A binder for this site on dihydropteroate synthase from Enterobacteriaceae faces a mixed chemical problem: charged and oily side chains lie close together across helices, strands and loops. Covering the oily ones is generally favorable, but burying a charge without a partner is costly. The binder here is a nanobody, with binding loops CDR1, CDR2 and CDR3.

Target: IQGKGIVNSISMKEGVDAFIHHAKLLRRYGAAVVVMAFDEQGQADTRARKIEICRRAYKILTGEVGFPAEDIIFDLNIFAVATGIE

Starting nanobody: QVQLVESGGGLVQTGGSLRLSCAASGRSFGDLFFGWFRQAPGKEREFVSSINEVIDSSFYANSVKGRFTISRDNAKNTVYLQMNSLKAEDTAVYYCAAAFLFRVRSVKADEYDYWGQGTQVTVSS

Computed backbone of the complex, before any changes:
Amino acid sequence: IQGKGIVNSISMKEGVDAFIHHAKLLRRYGAAVVVMAFDEQGQADTRARKIEICRRAYKILTGEVGFPAEDIIFDLNIFAVATGIE
Amino acid sequence: QVQLVESGGGLVQTGGSLRLSCAASGRSFGDLFFGWFRQAPGKEREFVSSINEVIDSSFYANSVKGRFTISRDNAKNTVYLQMNSLKAEDTAVYYCAAAFLFRVRSVKADEYDYWGQGTQVTVSS
């Protein structure tokens, strides 16, 4: 058995029900998780949207899922719109 | 890729106030999470404060709680540490630190990827 793994990543891109399902599986495995700023409408395009999406995900994870807060990692980093920017 | 520059340090009397600034340059200020650390002579670097906008929370070492306030101004790409009611024990070099991946509370120095050069704060009687 290896130490606690970090799953990078989960998001609400495929809807809240799928998000909750995946998070409950990860919780049962004892994994930490990186949450990305995607919701049902896609990747966030502003910092305000990134915060809103991650905050909503955090509330779902710590509330309905019961995910340990200390195992939640936020990643607000934006992929470049075009891969050549990087 | 990310450069952090602290300023605002100096000499101040016990009971006084200072505001430290951390200017961040490079892309991605809005995607970064920030904290402050300090290091007194002969001591290890210690956590002072961090700010997590996702959960709308700021965290403080017990020794500064109630006296220091961390904040960020995204329009100016700057993070602040307001230090009030300063004590001799607050004398240290203060460091701004940043990371892209951020736990709910990031109080350990090894959780931060980028560091400023530090600014000296000296509190005298």

All structures and binding outcomes here are computer predictions, not measurements. Numbering runs sequentially along each chain, not by an antibody scheme.

## Variant 1: position 55

Problem: What does I55V, in CDR2, do to predicted binding?

Solution: It leaves it about unchanged. Valine is one carbon smaller but still rests against target Y58 and F74, so that carbon seems dispensable. The starting design stays.

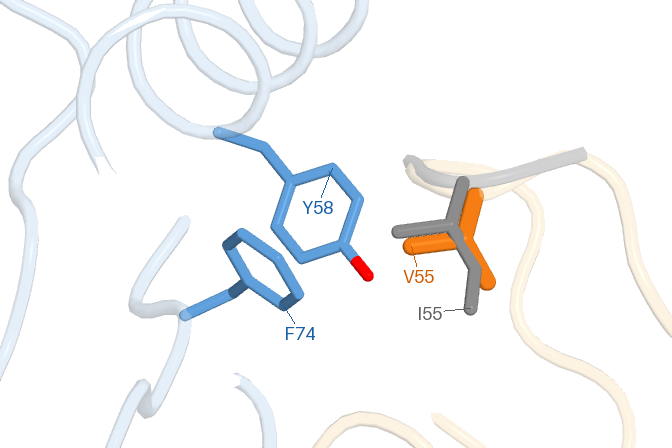
I55V beside target Y58 and F74, with the old side chain gray, the new one orange and target residues blue. Each close-up shows one of several predicted models, with close polar atoms joined by dashes; the discussion ignores those that don't recur across predictions.

## Variant 2: positions 33, 53 and 54

Problem: If the starting design acquires F33M in CDR1 with E53D and V54Y in CDR2, which way does predicted binding move?

Solution: Sharply downward, with no reliable placement on the target. Originally, binder F33 lies against target F74 and L76, E53 forms a salt bridge with target R47, and V54 nestles among target C54, R55 and F74. A shorter acid may not reach and tyrosine may not fit, but the effects cannot be separated.

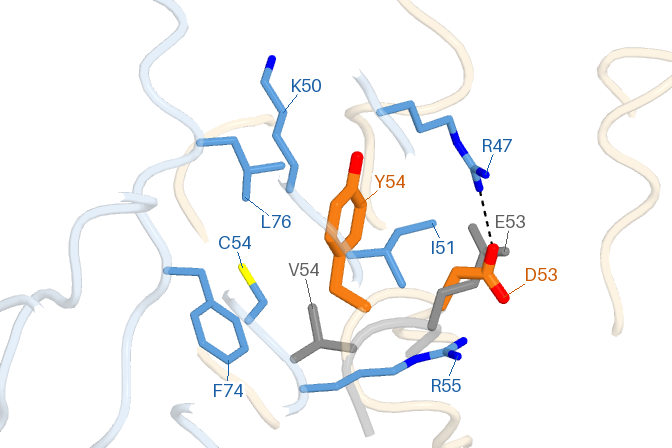
V54Y and E53D near target R47, C54, R55 and F74.

## Variant 3: positions 28, 33 and 52

Problem: Would S28Y and F33G in CDR1, with N52G in CDR2, make predicted binding worse or better?

Solution: Much worse, and the docking becomes uncertain. Binder S28 and N52 only graze the target beforehand, so losing the F33 ring is a plausible cause, though two new glycines could also loosen the loops.

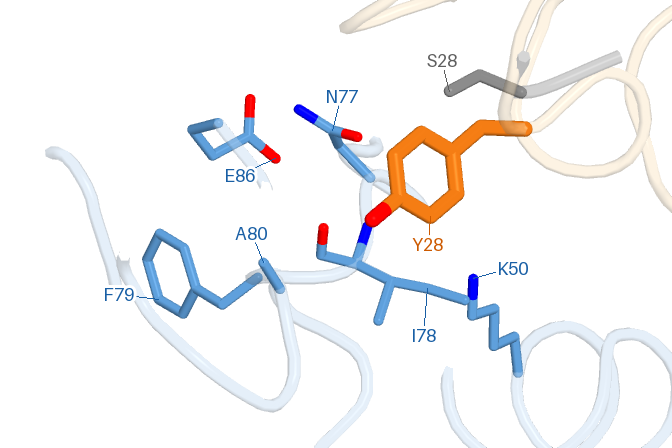
S28Y near target K50, N77 and F79, with the variant laid onto the earlier design's pose.

## Variant 4: position 56

Problem: Good or bad for predicted binding: D56E, in CDR2?

Solution: Good. Aspartate hardly reaches target R55, whereas glutamate lies along it and forms a salt bridge. The extra carbon probably brings the charge within range. Binder R103 and V104 also gain hydrogen bonds to the backbone of target E70 and I72. This becomes the best design so far.

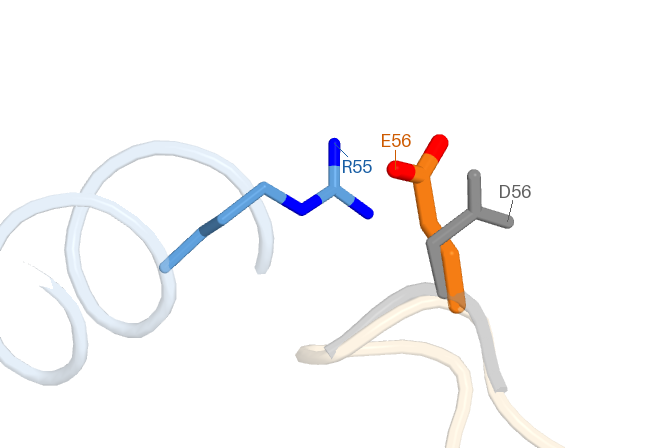
D56E beside target R55.

## Variant 5: position 31

Problem: True or false: D31S, in CDR1, changes predicted binding very little.

Solution: True. Aspartate's salt bridge with target K50 gives way to serine's hydrogen bonds with K50 and the target L76 backbone, apparently an even trade. The mutation is not kept.

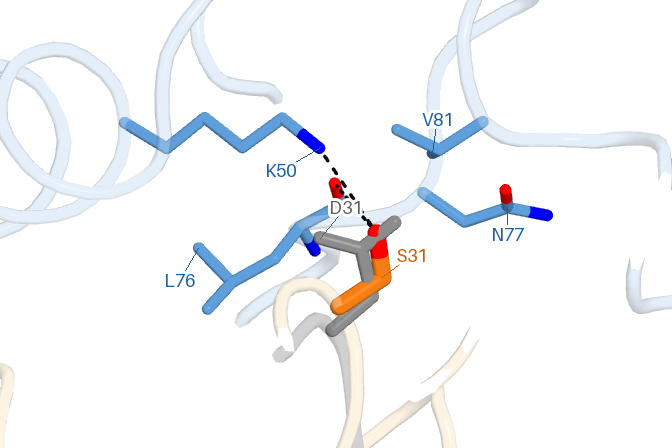
D31S near target K50, L76 and N77.

## Variant 6: position 28

Problem: Explain what S28T, in CDR1, does to predicted binding.

Solution: It makes little difference. Serine only brushes target N77 and A80, and threonine has no lasting contact, so little seems at stake. S28 stays.

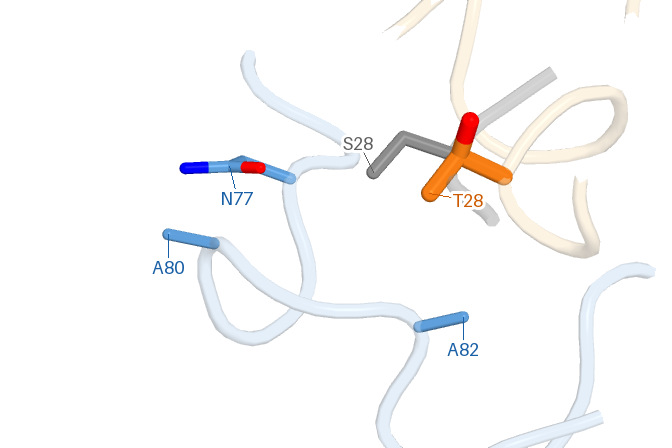
S28T near target N77 and A80.

## Variant 7: position 33

Problem: If the best design so far acquires F33I, where does predicted binding go?

Solution: Steeply down. Isoleucine loses the ring's contacts with target F74 and L76, and binder D31 slips from target L76 and N77. Binder F102 picks up F74 and L76, but oiliness alone at position 33 seems no substitute for phenylalanine's flat shape.

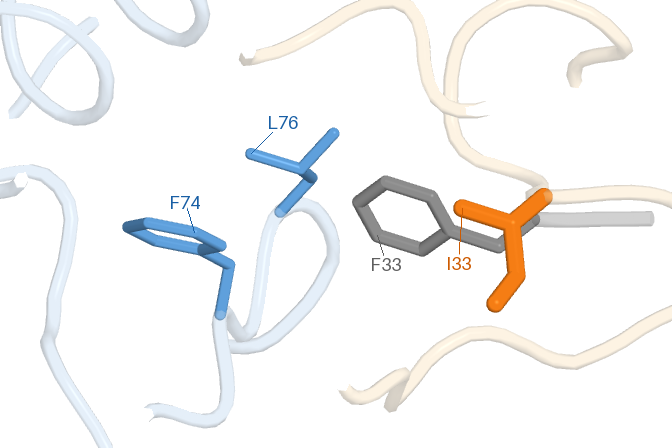
F33I beside target F74 and L76.

## Variant 8: positions 29, 30 and 55

Problem: Would F29V and G30D in CDR1, together with I55V, make predicted binding worse or better?

Solution: Better. Position 29 stays out of contact, position 30 keeps its backbone hydrogen bond to target R47, and V55 still meets target Y58 and F74. Elsewhere, binder L32 gains a backbone hydrogen bond to R47 and E53 settles against target I51, although V104 loses its backbone bond to target I72. Since I55V alone was neutral earlier, a reshaped CDR1 may be responsible. All three mutations carry forward.

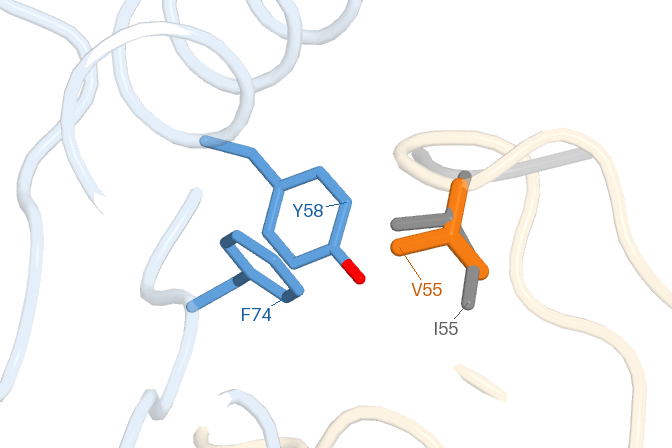
I55V beside target Y58 and F74.

## Variant 9: positions 30, 32 and 104

Problem: Good or bad for predicted binding: D30W and L32Q in CDR1, with V104Y in CDR3?

Solution: Bad. W30 retains the backbone bond to target R47, but Q32 loses its own. Position 104 shifts from target Y58 and A69 to A69 and E70, while binder F33 and V55 lose touch with target F74. The bulkier residues may disturb the fit, outweighing a new salt bridge from binder R105 to target E70.

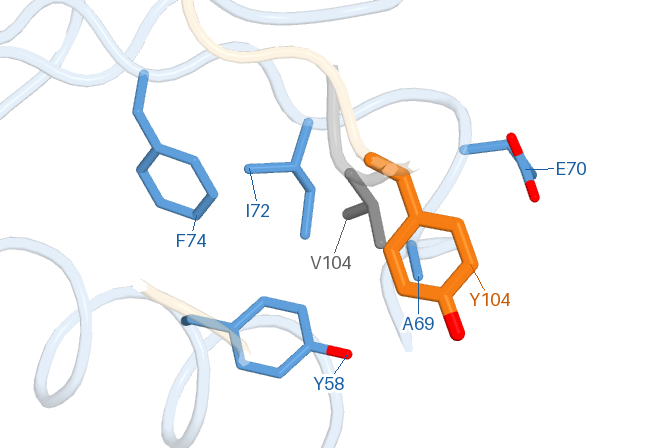
V104Y near target Y58, A69 and E70.

## Variant 10: position 33

Problem: True or false: compared with the best design so far, F33Y changes predicted binding very little.

Solution: False; it deteriorates. Tyrosine loses contact with target F74 and L76, and binder L32 loses its bond to target R47. The added hydroxyl may be too large or polar here. With F33I, this suggests a need for phenylalanine's particular shape and chemistry.

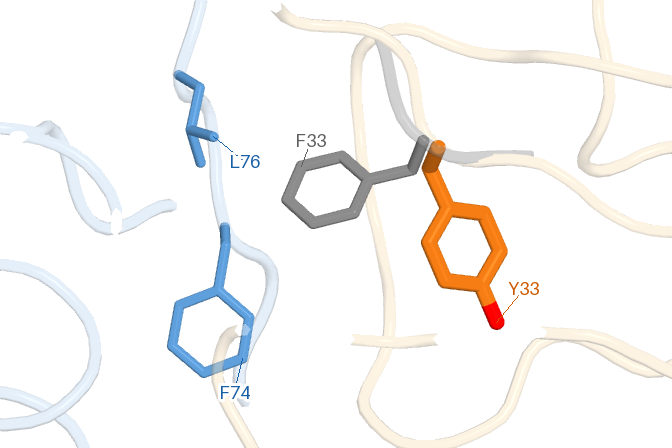
F33Y beside target F74 and L76.

## Variant 11: positions 31, 32 and 100

Problem: What do D31W and L32A in CDR1, with F100V in CDR3, do to predicted binding?

Solution: They enhance it. Position 31 gives up its salt bridge with target K50, but binder D30 takes it over, and W31 bonds to target R47 through the backbone. A32 loses its bond to R47, and V100 leaves target N77. CDR1 seems to have redistributed its jobs, though no single mutation can be credited. Binder F33 also leaves target F74 and L76, so those contacts cannot wholly explain its importance. All three mutations are kept.

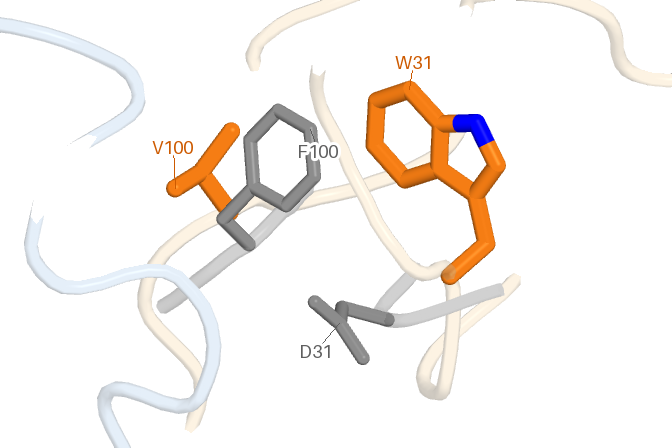
D31W and F100V, with the old binder laid onto the new pose and no target residue close enough to draw.

## Variant 12: positions 32, 54 and 55

Problem: If the best design so far acquires A32I, V54Y and V55W, which way does predicted binding move?

Solution: Far downward, leaving no trustworthy pose. All three side chains grow, and the two CDR2 valines already sit against target C54, R55, Y58 and F74, so crowding is plausible. V54Y also appears in variant 2, but never alone.

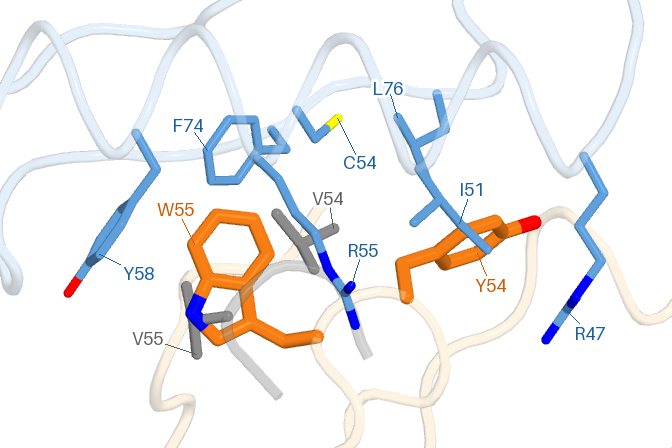
V54Y and V55W near target C54, R55, Y58 and F74.

## Variant 13: position 110

Problem: Would D110S, in CDR3, make predicted binding worse or better?

Solution: Neither. Both residues lack steady target contact, so the charge seems unimportant to the interface. D110 stays.

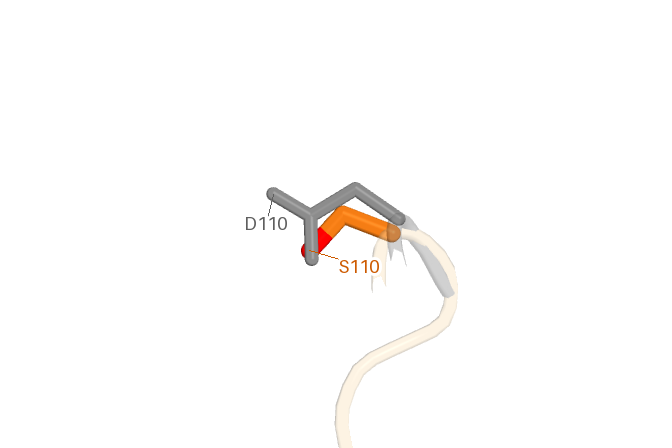
D110S, with no target residue close enough to draw.

## Variant 14: positions 31, 99 and 109

Problem: Good or bad for predicted binding: W31S, with A99P and A109P in CDR3?

Solution: Neither good nor bad. Serine keeps the backbone bond to target R47, suggesting that it needs no tryptophan ring. P99 skims target F79 and P109 stays clear. Binder V2 and R27 gain contact with F79, perhaps offsetting D30's looser fit against target R47 and K50. None of the mutations is kept.

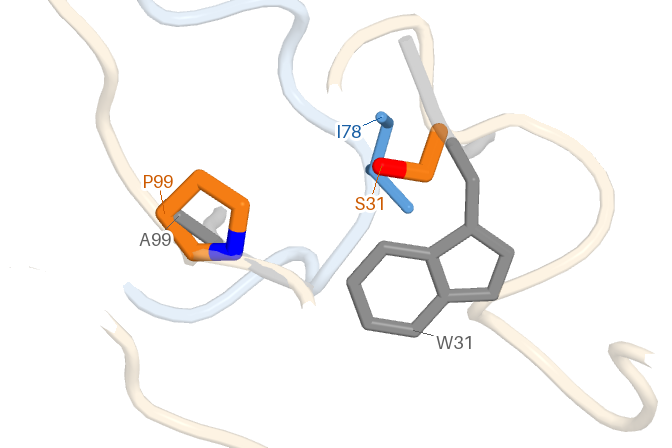
W31S and A99P, with target I78.

## Variant 15: positions 29, 30 and 101

Problem: True or false: V29F and D30E, with L101G in CDR3, change predicted binding very little.

Solution: False; it falls sharply. F29 gains a backbone bond to target R47. E30 keeps the salt bridge with target K50 but loses the backbone bond to target N77. Glycine gives up leucine's packing against target D75 and may slacken CDR3, a possible cause that is not tested alone.

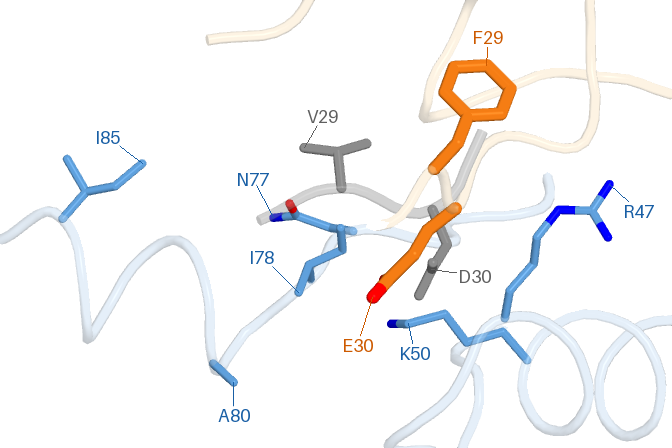
D30E and V29F near target R47, K50, N77 and I78.

## Variant 16: position 109

Problem: Explain what A109P alone does to predicted binding.

Solution: It leaves it essentially unchanged. Neither residue holds a target contact, and CDR3 apparently tolerates proline's rigidity here. A109 stays.

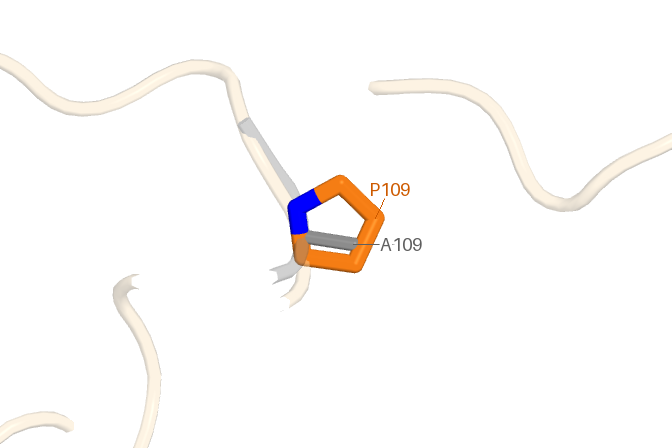
A109P, with no target residue close enough to draw.

## What this target wants

The best design overall is variant 11, carrying F29V, G30D, D31W, L32A, I55V, D56E and F100V. It is predicted to bind far better than the start, with a confidently modelled interface.

Final nanobody: QVQLVESGGGLVQTGGSLRLSCAASGRSVDWAFFGWFRQAPGKEREFVSSINEVVESSFYANSVKGRFTISRDNAKNTVYLQMNSLKAEDTAVYYCAAAVLFRVRSVKADEYDYWGQGTQVTVSS

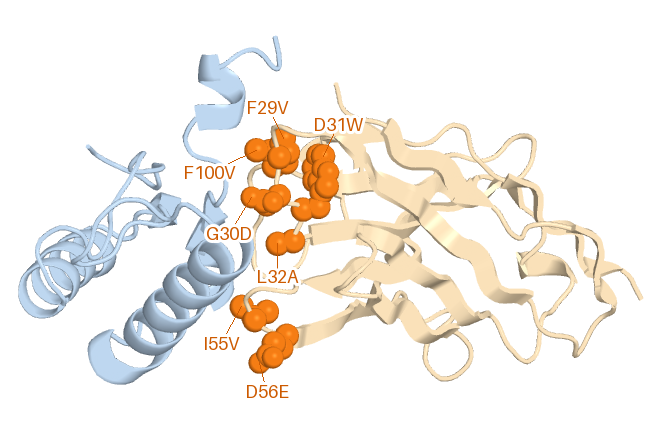
The final complex, with the target pale blue, the binder pale orange and side chains that differ from the start as orange spheres.

The predictions favor acids facing the target's positive helical residues: binder D30 for K50, E53 for R47 and E56 for R55. Reach matters at position 56, where glutamate outperforms aspartate. Position 31 contributes through its backbone and appears tolerant of different side chains.

For the oily patch around target C54, Y58 and F74, they favor compact nonpolar residues: valine at binder position 54 and valine or isoleucine at 55. In CDR3, L101 lies against target D75, F102 covers target F74 and L76 while pairing backbones with F74, R103 bonds to the target E70 backbone, and V104 meets target Y58 and A69.

Above all, the predictions argue against replacing binder F33, even though its direct contacts fade. Large aromatics at 54, 55 or 104 and glycine at 101 also look risky, although each appears only in combination. The mutations tried alone at 28, 109 and 110 offer no predicted gain.